Researcher: The binder covers a surface of astakine, from Pacifastacus leniusculus, made mostly of loops, where aromatic and other nonpolar side chains lie beside arginines and a lysine.

The target sequence is: GSCNSQEPDCGPSECCLQGWMRYSTRGCAPLGEAGSSCNVFTQAPVKGFYIGMCPCRAGLVCTRPSATCQLPSQDNTLDSYY

The starting minibinder, 83 residues long, is: GKKLIITIKSEDDKIKIILELDGEVDEYLFVKENGKWKLIMVYPKDLKIPPEEEEIFVEFLLNIYEYALKNLGKNYRIELEVQ

Predicted structure:
């Protein structure tokens, strides 16, 4: 289906996504899951929708250099000092 | 997945951004006027969109240019695997 913005047009696990190329149409698409490729150029929408790729789902960040959705950090405090 | 190729060529007051995906190539030429980038040429010219939607896409293209400046320098080719 078409959309103009994520809200109210798309579900909570979706974003309003337009293709990479000029004149691409817009439609609701799923958010990025762990390991999915993601848009390193921006994670912010342009006027309420996204171009190219949806952002990562809640709890994940678009990481470099892999350009994939990953957990934001790995804190290993349990192993450090007994 | 598909390969998105982004080529950025820049000189003083001009930038050219080339997007290539799945055999399609779009080229965008910008010139800097009064401190702002202005789109002056698009290839191919046979497609039409409403002006307000084109402006949104131009803003997106300039975000790519800003990323390239901060992270890559002036003339770059960026390859991304996309869906």
């Amino acid at each position: 289906g078409s959309c103009n913005s994520q809200e109210p047009d798309c579900g909570p696990s979706e974003c309003c996504l337009q293709g990479w190329m000029r004149y691409s149409t817009r439609g609701c698409a799923p958010l990025g899951e762990a390991g999915s490729s993601c848009n390193v150029f921006t994670q912010a929408p342009v006027k309420g929708f996204y171009i190219g790729m949806c952002p990562c789902r809640a709890g994940l960040v678009c990481t470099r250099p892999s350009a994939t959705c990953q957990l934001p950090s790995q804190d290993n405090t349990l192993d450090s000092y007994y | 997945g598909k390969k998105l190729i982004i080529t950025i060529k820049s000189e003083d007051d001009k930038i050219k951004i080339i997007l290539e995906l799945d055999g399609e190539v779009d080229e965008y030429l910008f010139v800097k006027e009064n401190g702002k980038w202005k789109l002056i040429m698009v290839y191919p010219k046979d497609l039409k969109i409403p002006p307000e939607e084109e402006e949104i896409f131009v803003e997106f293209l300039l975000n790519i240019y800003e990323y390239a400046l901060k992270n890559l320098g002036k003339n770059y080719r960026i390859e991304l695997e996309v869906q």

What kind of evidence do we have?

Modeller: Every structure and binding effect here comes from computation, with nothing measured. Each design is compared with its parent, the best design so far.

Researcher: What happens with L4W+I49V+F60N in the binder?

Modeller: Predicted binding is essentially unchanged, so the parent stays. In the first strand, W4 keeps leucine's contact with target W20 and adds a hydrogen bond to its backbone. Loop residue V49 touches target R22 as well as Y23. In the helix, N60 gives up target W20, keeps I51, and reaches V46 and the F49 backbone. Gains and losses may cancel.

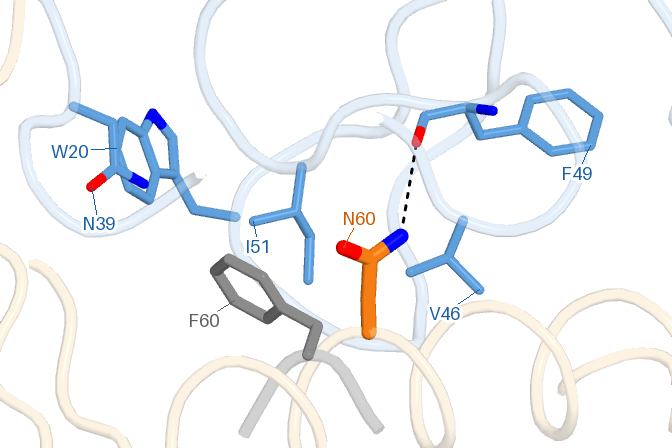
F60N beside target W20, V46, F49 and I51, with the old side chain gray, the new one orange and target residues blue. Here and below, any dashes link polar atoms that lie close in one sampled model; the description keeps to bonds found in a majority of the models.

Researcher: And D26E, in the third strand?

Modeller: It scores below the parent and is dropped. The aspartate lies against target M21 and R22 and hydrogen-bonds to the R22 backbone. Glutamate carries the same charge on a longer chain, but this complex cannot be modelled reliably, so the cause is unclear.

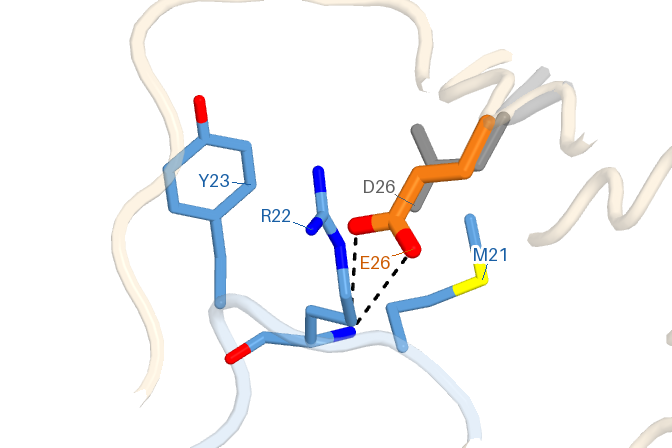
D26E with target M21, R22 and Y23.

Researcher: What does F57Y do in the helix?

Modeller: Predicted binding is improved, making this the new parent. Tyrosine preserves phenylalanine's packing against target W20, M21, R22 and I51, and adds hydrogen bonds to Q18 and the backbone of G19 and M21. Its hydroxyl probably satisfies polar groups bordering the nonpolar patch.

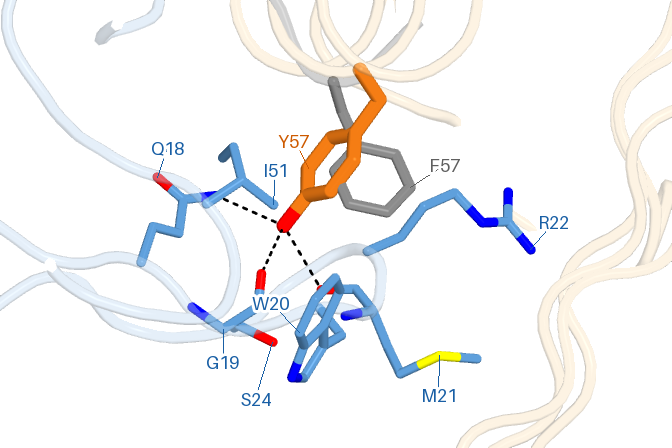
F57Y among target Q18, G19, W20, M21, R22 and I51.

Researcher: How about D46G, in the binder's loop?

Modeller: It scores about level with the parent and is not kept. Neither residue holds a steady contact with the target. Elsewhere, binder E55 gains a salt bridge to target K47, while binder Y57 loses target I51.

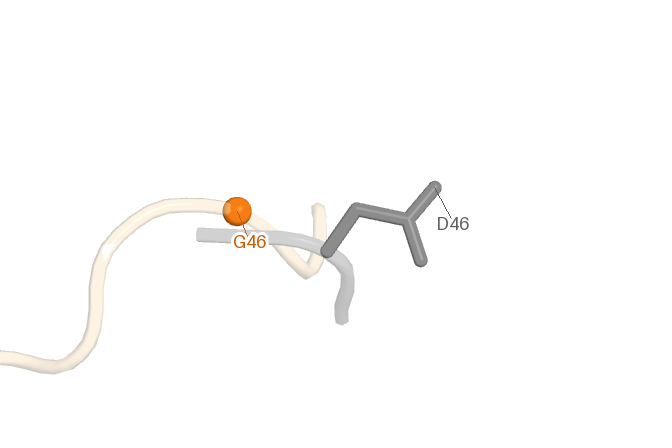
D46G, with no target residue near enough to draw.

Researcher: And I56V, in the helix?

Modeller: Predicted binding hardly moves, and isoleucine stays. Valine retains the contacts with target K47, F49 and I51 and adds V46, so either branched side chain seems to fit.

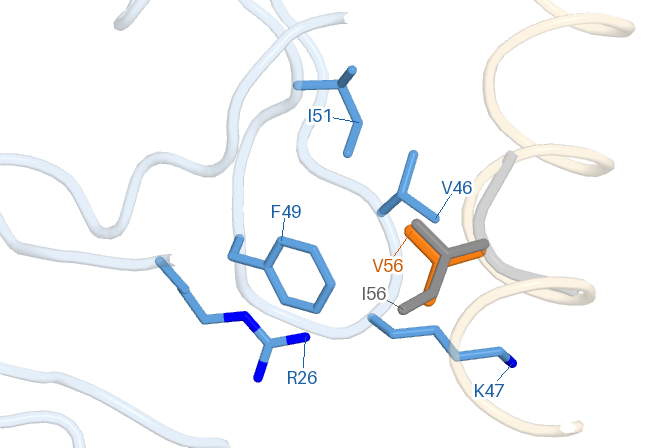
I56V beside target V46, K47, F49 and I51.

Researcher: What about F60L, a turn further along?

Modeller: This scores much like the parent, which is retained. Leucine rests against target W20 and I51 just as phenylalanine does, suggesting that an aromatic ring is dispensable here.

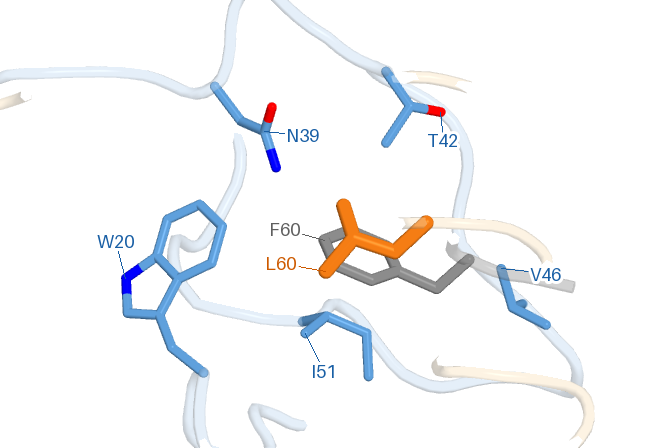
F60L with target W20, T42, V46 and I51.

Researcher: How does D26E+V42A+I49E fare?

Modeller: Predicted binding is about the same, and the set is left behind. E26 keeps the parent aspartate's contacts, including a salt bridge to target R22. In the fourth strand, A42 nearly loses valine's contact with that arginine, while E49 adds a salt bridge to it and a hydrogen bond to target Y23. D26E is tolerated here, unlike before, but both its companions and the parent differ, so the reason is unresolved.

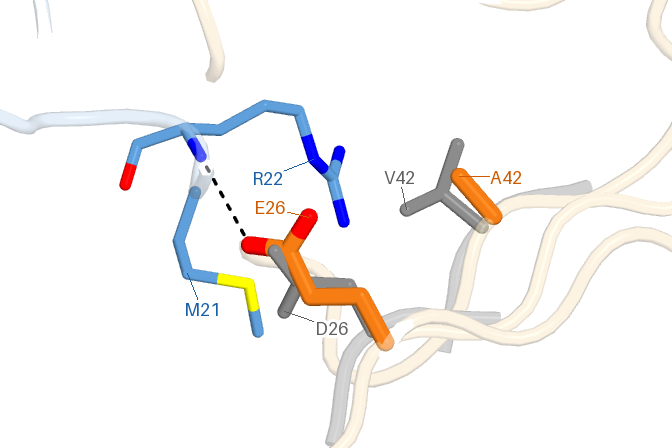
D26E+V42A beside target M21 and R22.

Researcher: And D26G?

Modeller: Predicted binding is reduced, so aspartate remains. Glycine only grazes target M21 and loses the packing, hydrogen bond and salt bridge with R22. Binder E54 pairs with that arginine instead, apparently without making up the loss.

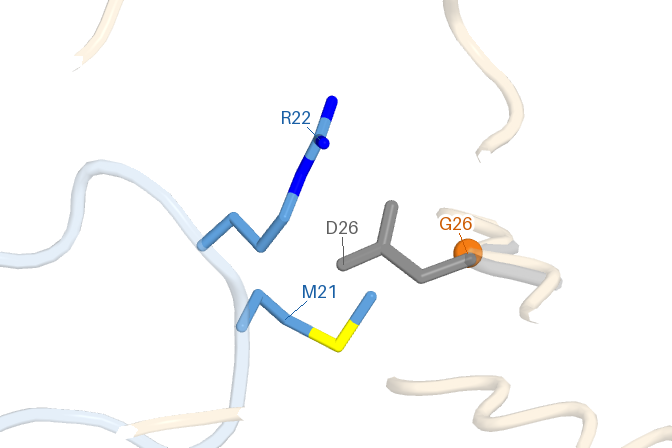
D26G beside target M21 and R22.

Researcher: What comes of Y43R+K48P+N63R?

Modeller: The design scores above the parent and replaces it. In the fourth strand, Y43 only brushes target R22, whereas R43 makes a backbone hydrogen bond to it. Loop residue P48 preserves lysine's backbone bond to target Y23. On the helix, N63 has no lasting contact, but the longer R63 lies against target T42 and hydrogen-bonds to it and the A44 backbone. That reach may help, although the gain belongs to the whole set.

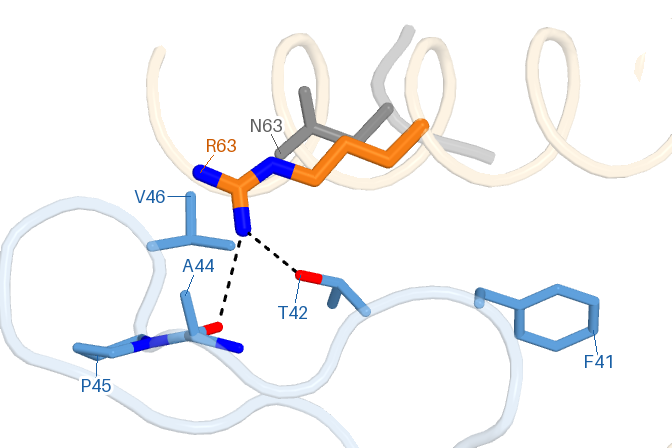
N63R near target F41, T42, A44, P45 and V46.

Researcher: What does D46G do on this parent?

Modeller: Predicted binding is slightly improved, and the glycine is carried forward. Aspartate has no stable contact, and glycine only skims target R22 and Y23. Nearby, binder R43 and L47 lose backbone bonds to target R22, and L47 gains one to target Y23. Glycine's flexibility may suit the loop now that it contains P48, which could explain the earlier lack of effect.

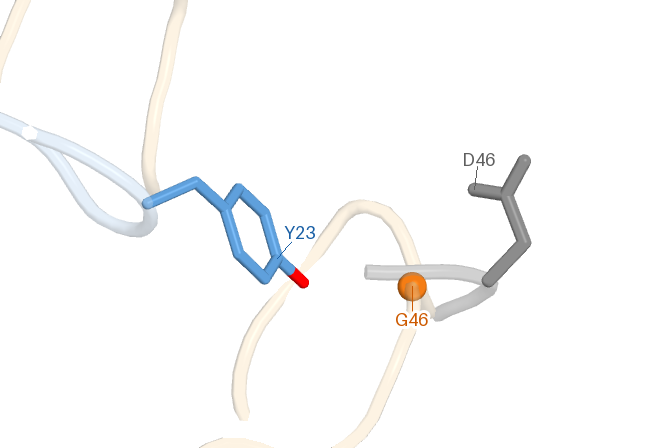
D46G with target Y23.

Researcher: And F60V?

Modeller: It scores above the parent and takes its place. Phenylalanine here touches target W20, N39, T42, V46 and I51, while valine touches only I51, so contacts alone do not explain the gain. A smaller residue might ease crowding near binder R63, which is absent from the designs with leucine or asparagine at this position.

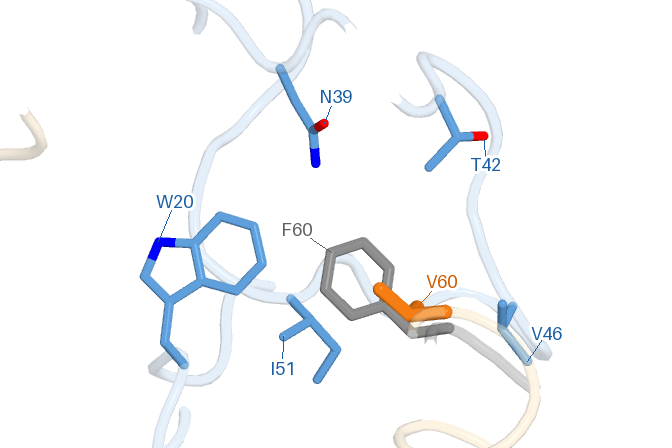
F60V among target W20, N39, T42, V46 and I51.

Researcher: What is the effect of R63D?

Modeller: Predicted binding is greatly reduced, and arginine stays. Aspartate still touches target T42, but the hydrogen bonds to T42 and the backbone of A44 and P45 disappear. Arginine can donate hydrogen bonds to backbone carbonyls, whereas a short, negative aspartate cannot, which probably accounts for the drop.

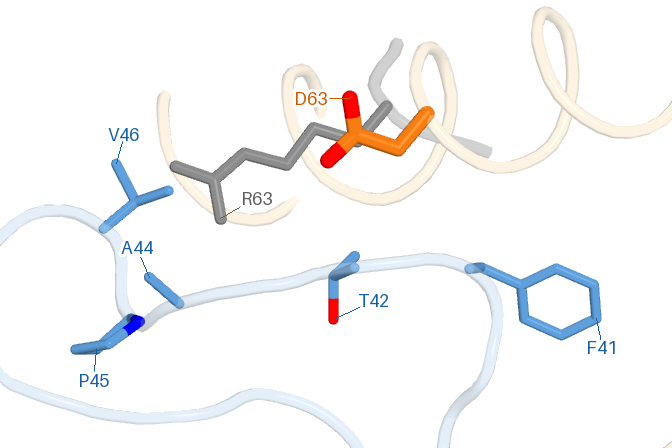
R63D near target T42, A44 and P45.

Researcher: How does Y57I compare?

Modeller: It scores below the parent and is discarded. Isoleucine holds on to target I51 but loses tyrosine's packing against Q18 and M21 and its hydrogen bonds to Q18, G19 and M21. Together with F57Y, this suggests that the site favors a hydroxyl held out on a ring.

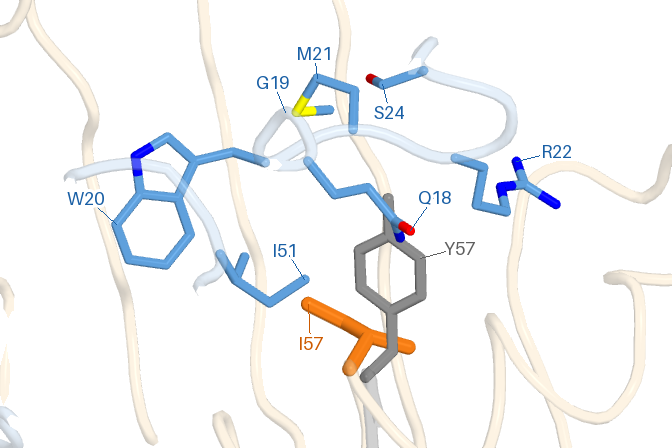
Y57I among target Q18, G19, M21 and I51.

Researcher: And I56W?

Modeller: Predicted binding is reduced, leaving the parent in place. Tryptophan keeps target V46 and F49 but trades I51 for K47, and binder E55 loses its salt bridge to that lysine. Since valine is tolerated, the large ring may simply fit poorly.

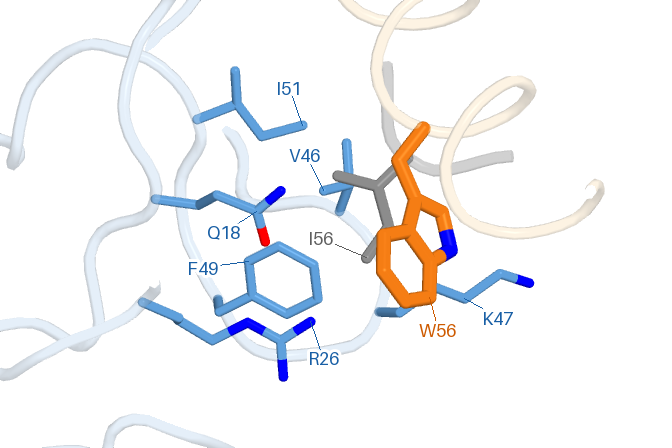
I56W beside target V46, K47, F49 and I51.

Researcher: What about I49Y, in the loop?

Modeller: This scores below the parent, so isoleucine is kept. Tyrosine touches target R22 in addition to Y23, but binder D26 loses its salt bridge to R22, and binder Y57 its packing against target Q18. The ring may disturb the arginine's position, as the smaller valine and glutamate also touch it and are tolerated, though only seen in combinations.

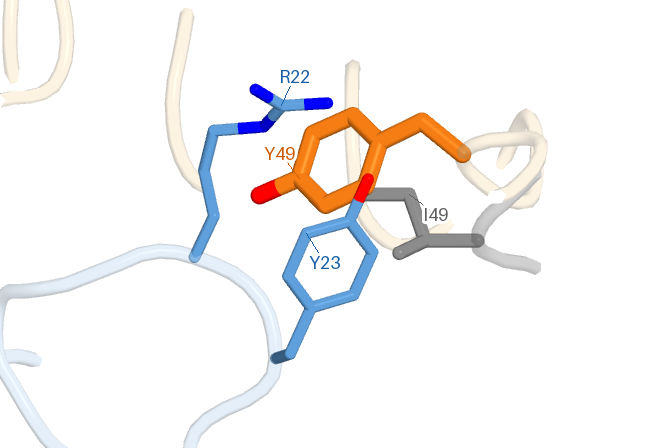
I49Y with target R22 and Y23.

Researcher: Which design is best overall?

Modeller: The one carrying Y43R+D46G+K48P+F57Y+F60V+N63R. It scores far above the start, and its interface is predicted with confidence.

Its sequence is: GKKLIITIKSEDDKIKIILELDGEVDEYLFVKENGKWKLIMVRPKGLPIPPEEEEIYVEVLLRIYEYALKNLGKNYRIELEVQ

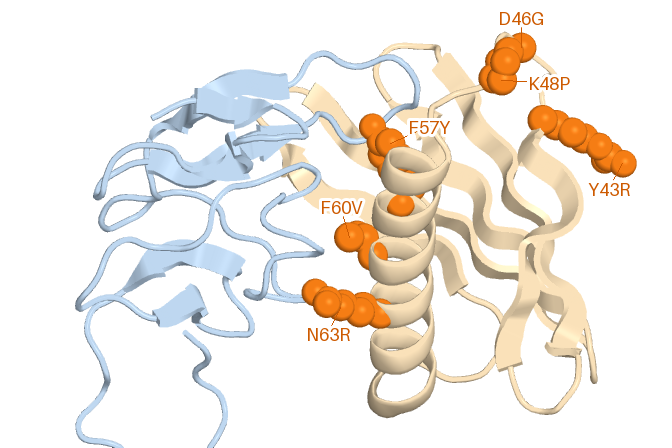
The whole final complex, with the target pale blue, the binder pale orange and side chains that differ from the start as orange spheres.

Researcher: So what does this target want from a binder?

Modeller: The predictions favor a nonpolar face with well-placed polar groups. Binder L4, L19 and L21 cover target W20 and M21, while binder I6, I64, Y67 and I78 gather around target F41, though most of these positions are never varied. The clearest preferences are tyrosine at binder position 57, bonding to target Q18 and the nearby backbone; arginine at 63, reaching target T42, A44 and P45; and aspartate at 26, pairing with target R22. Compact nonpolar residues suit binder positions 56 and 60, against target I51, and glycine at 46 helps slightly in the altered loop.

In the binder, the predictions disfavor aspartate at 63 above all, along with isoleucine at 57, bulky aromatics at 49 or 56, and glycine or a lone change to glutamate at 26.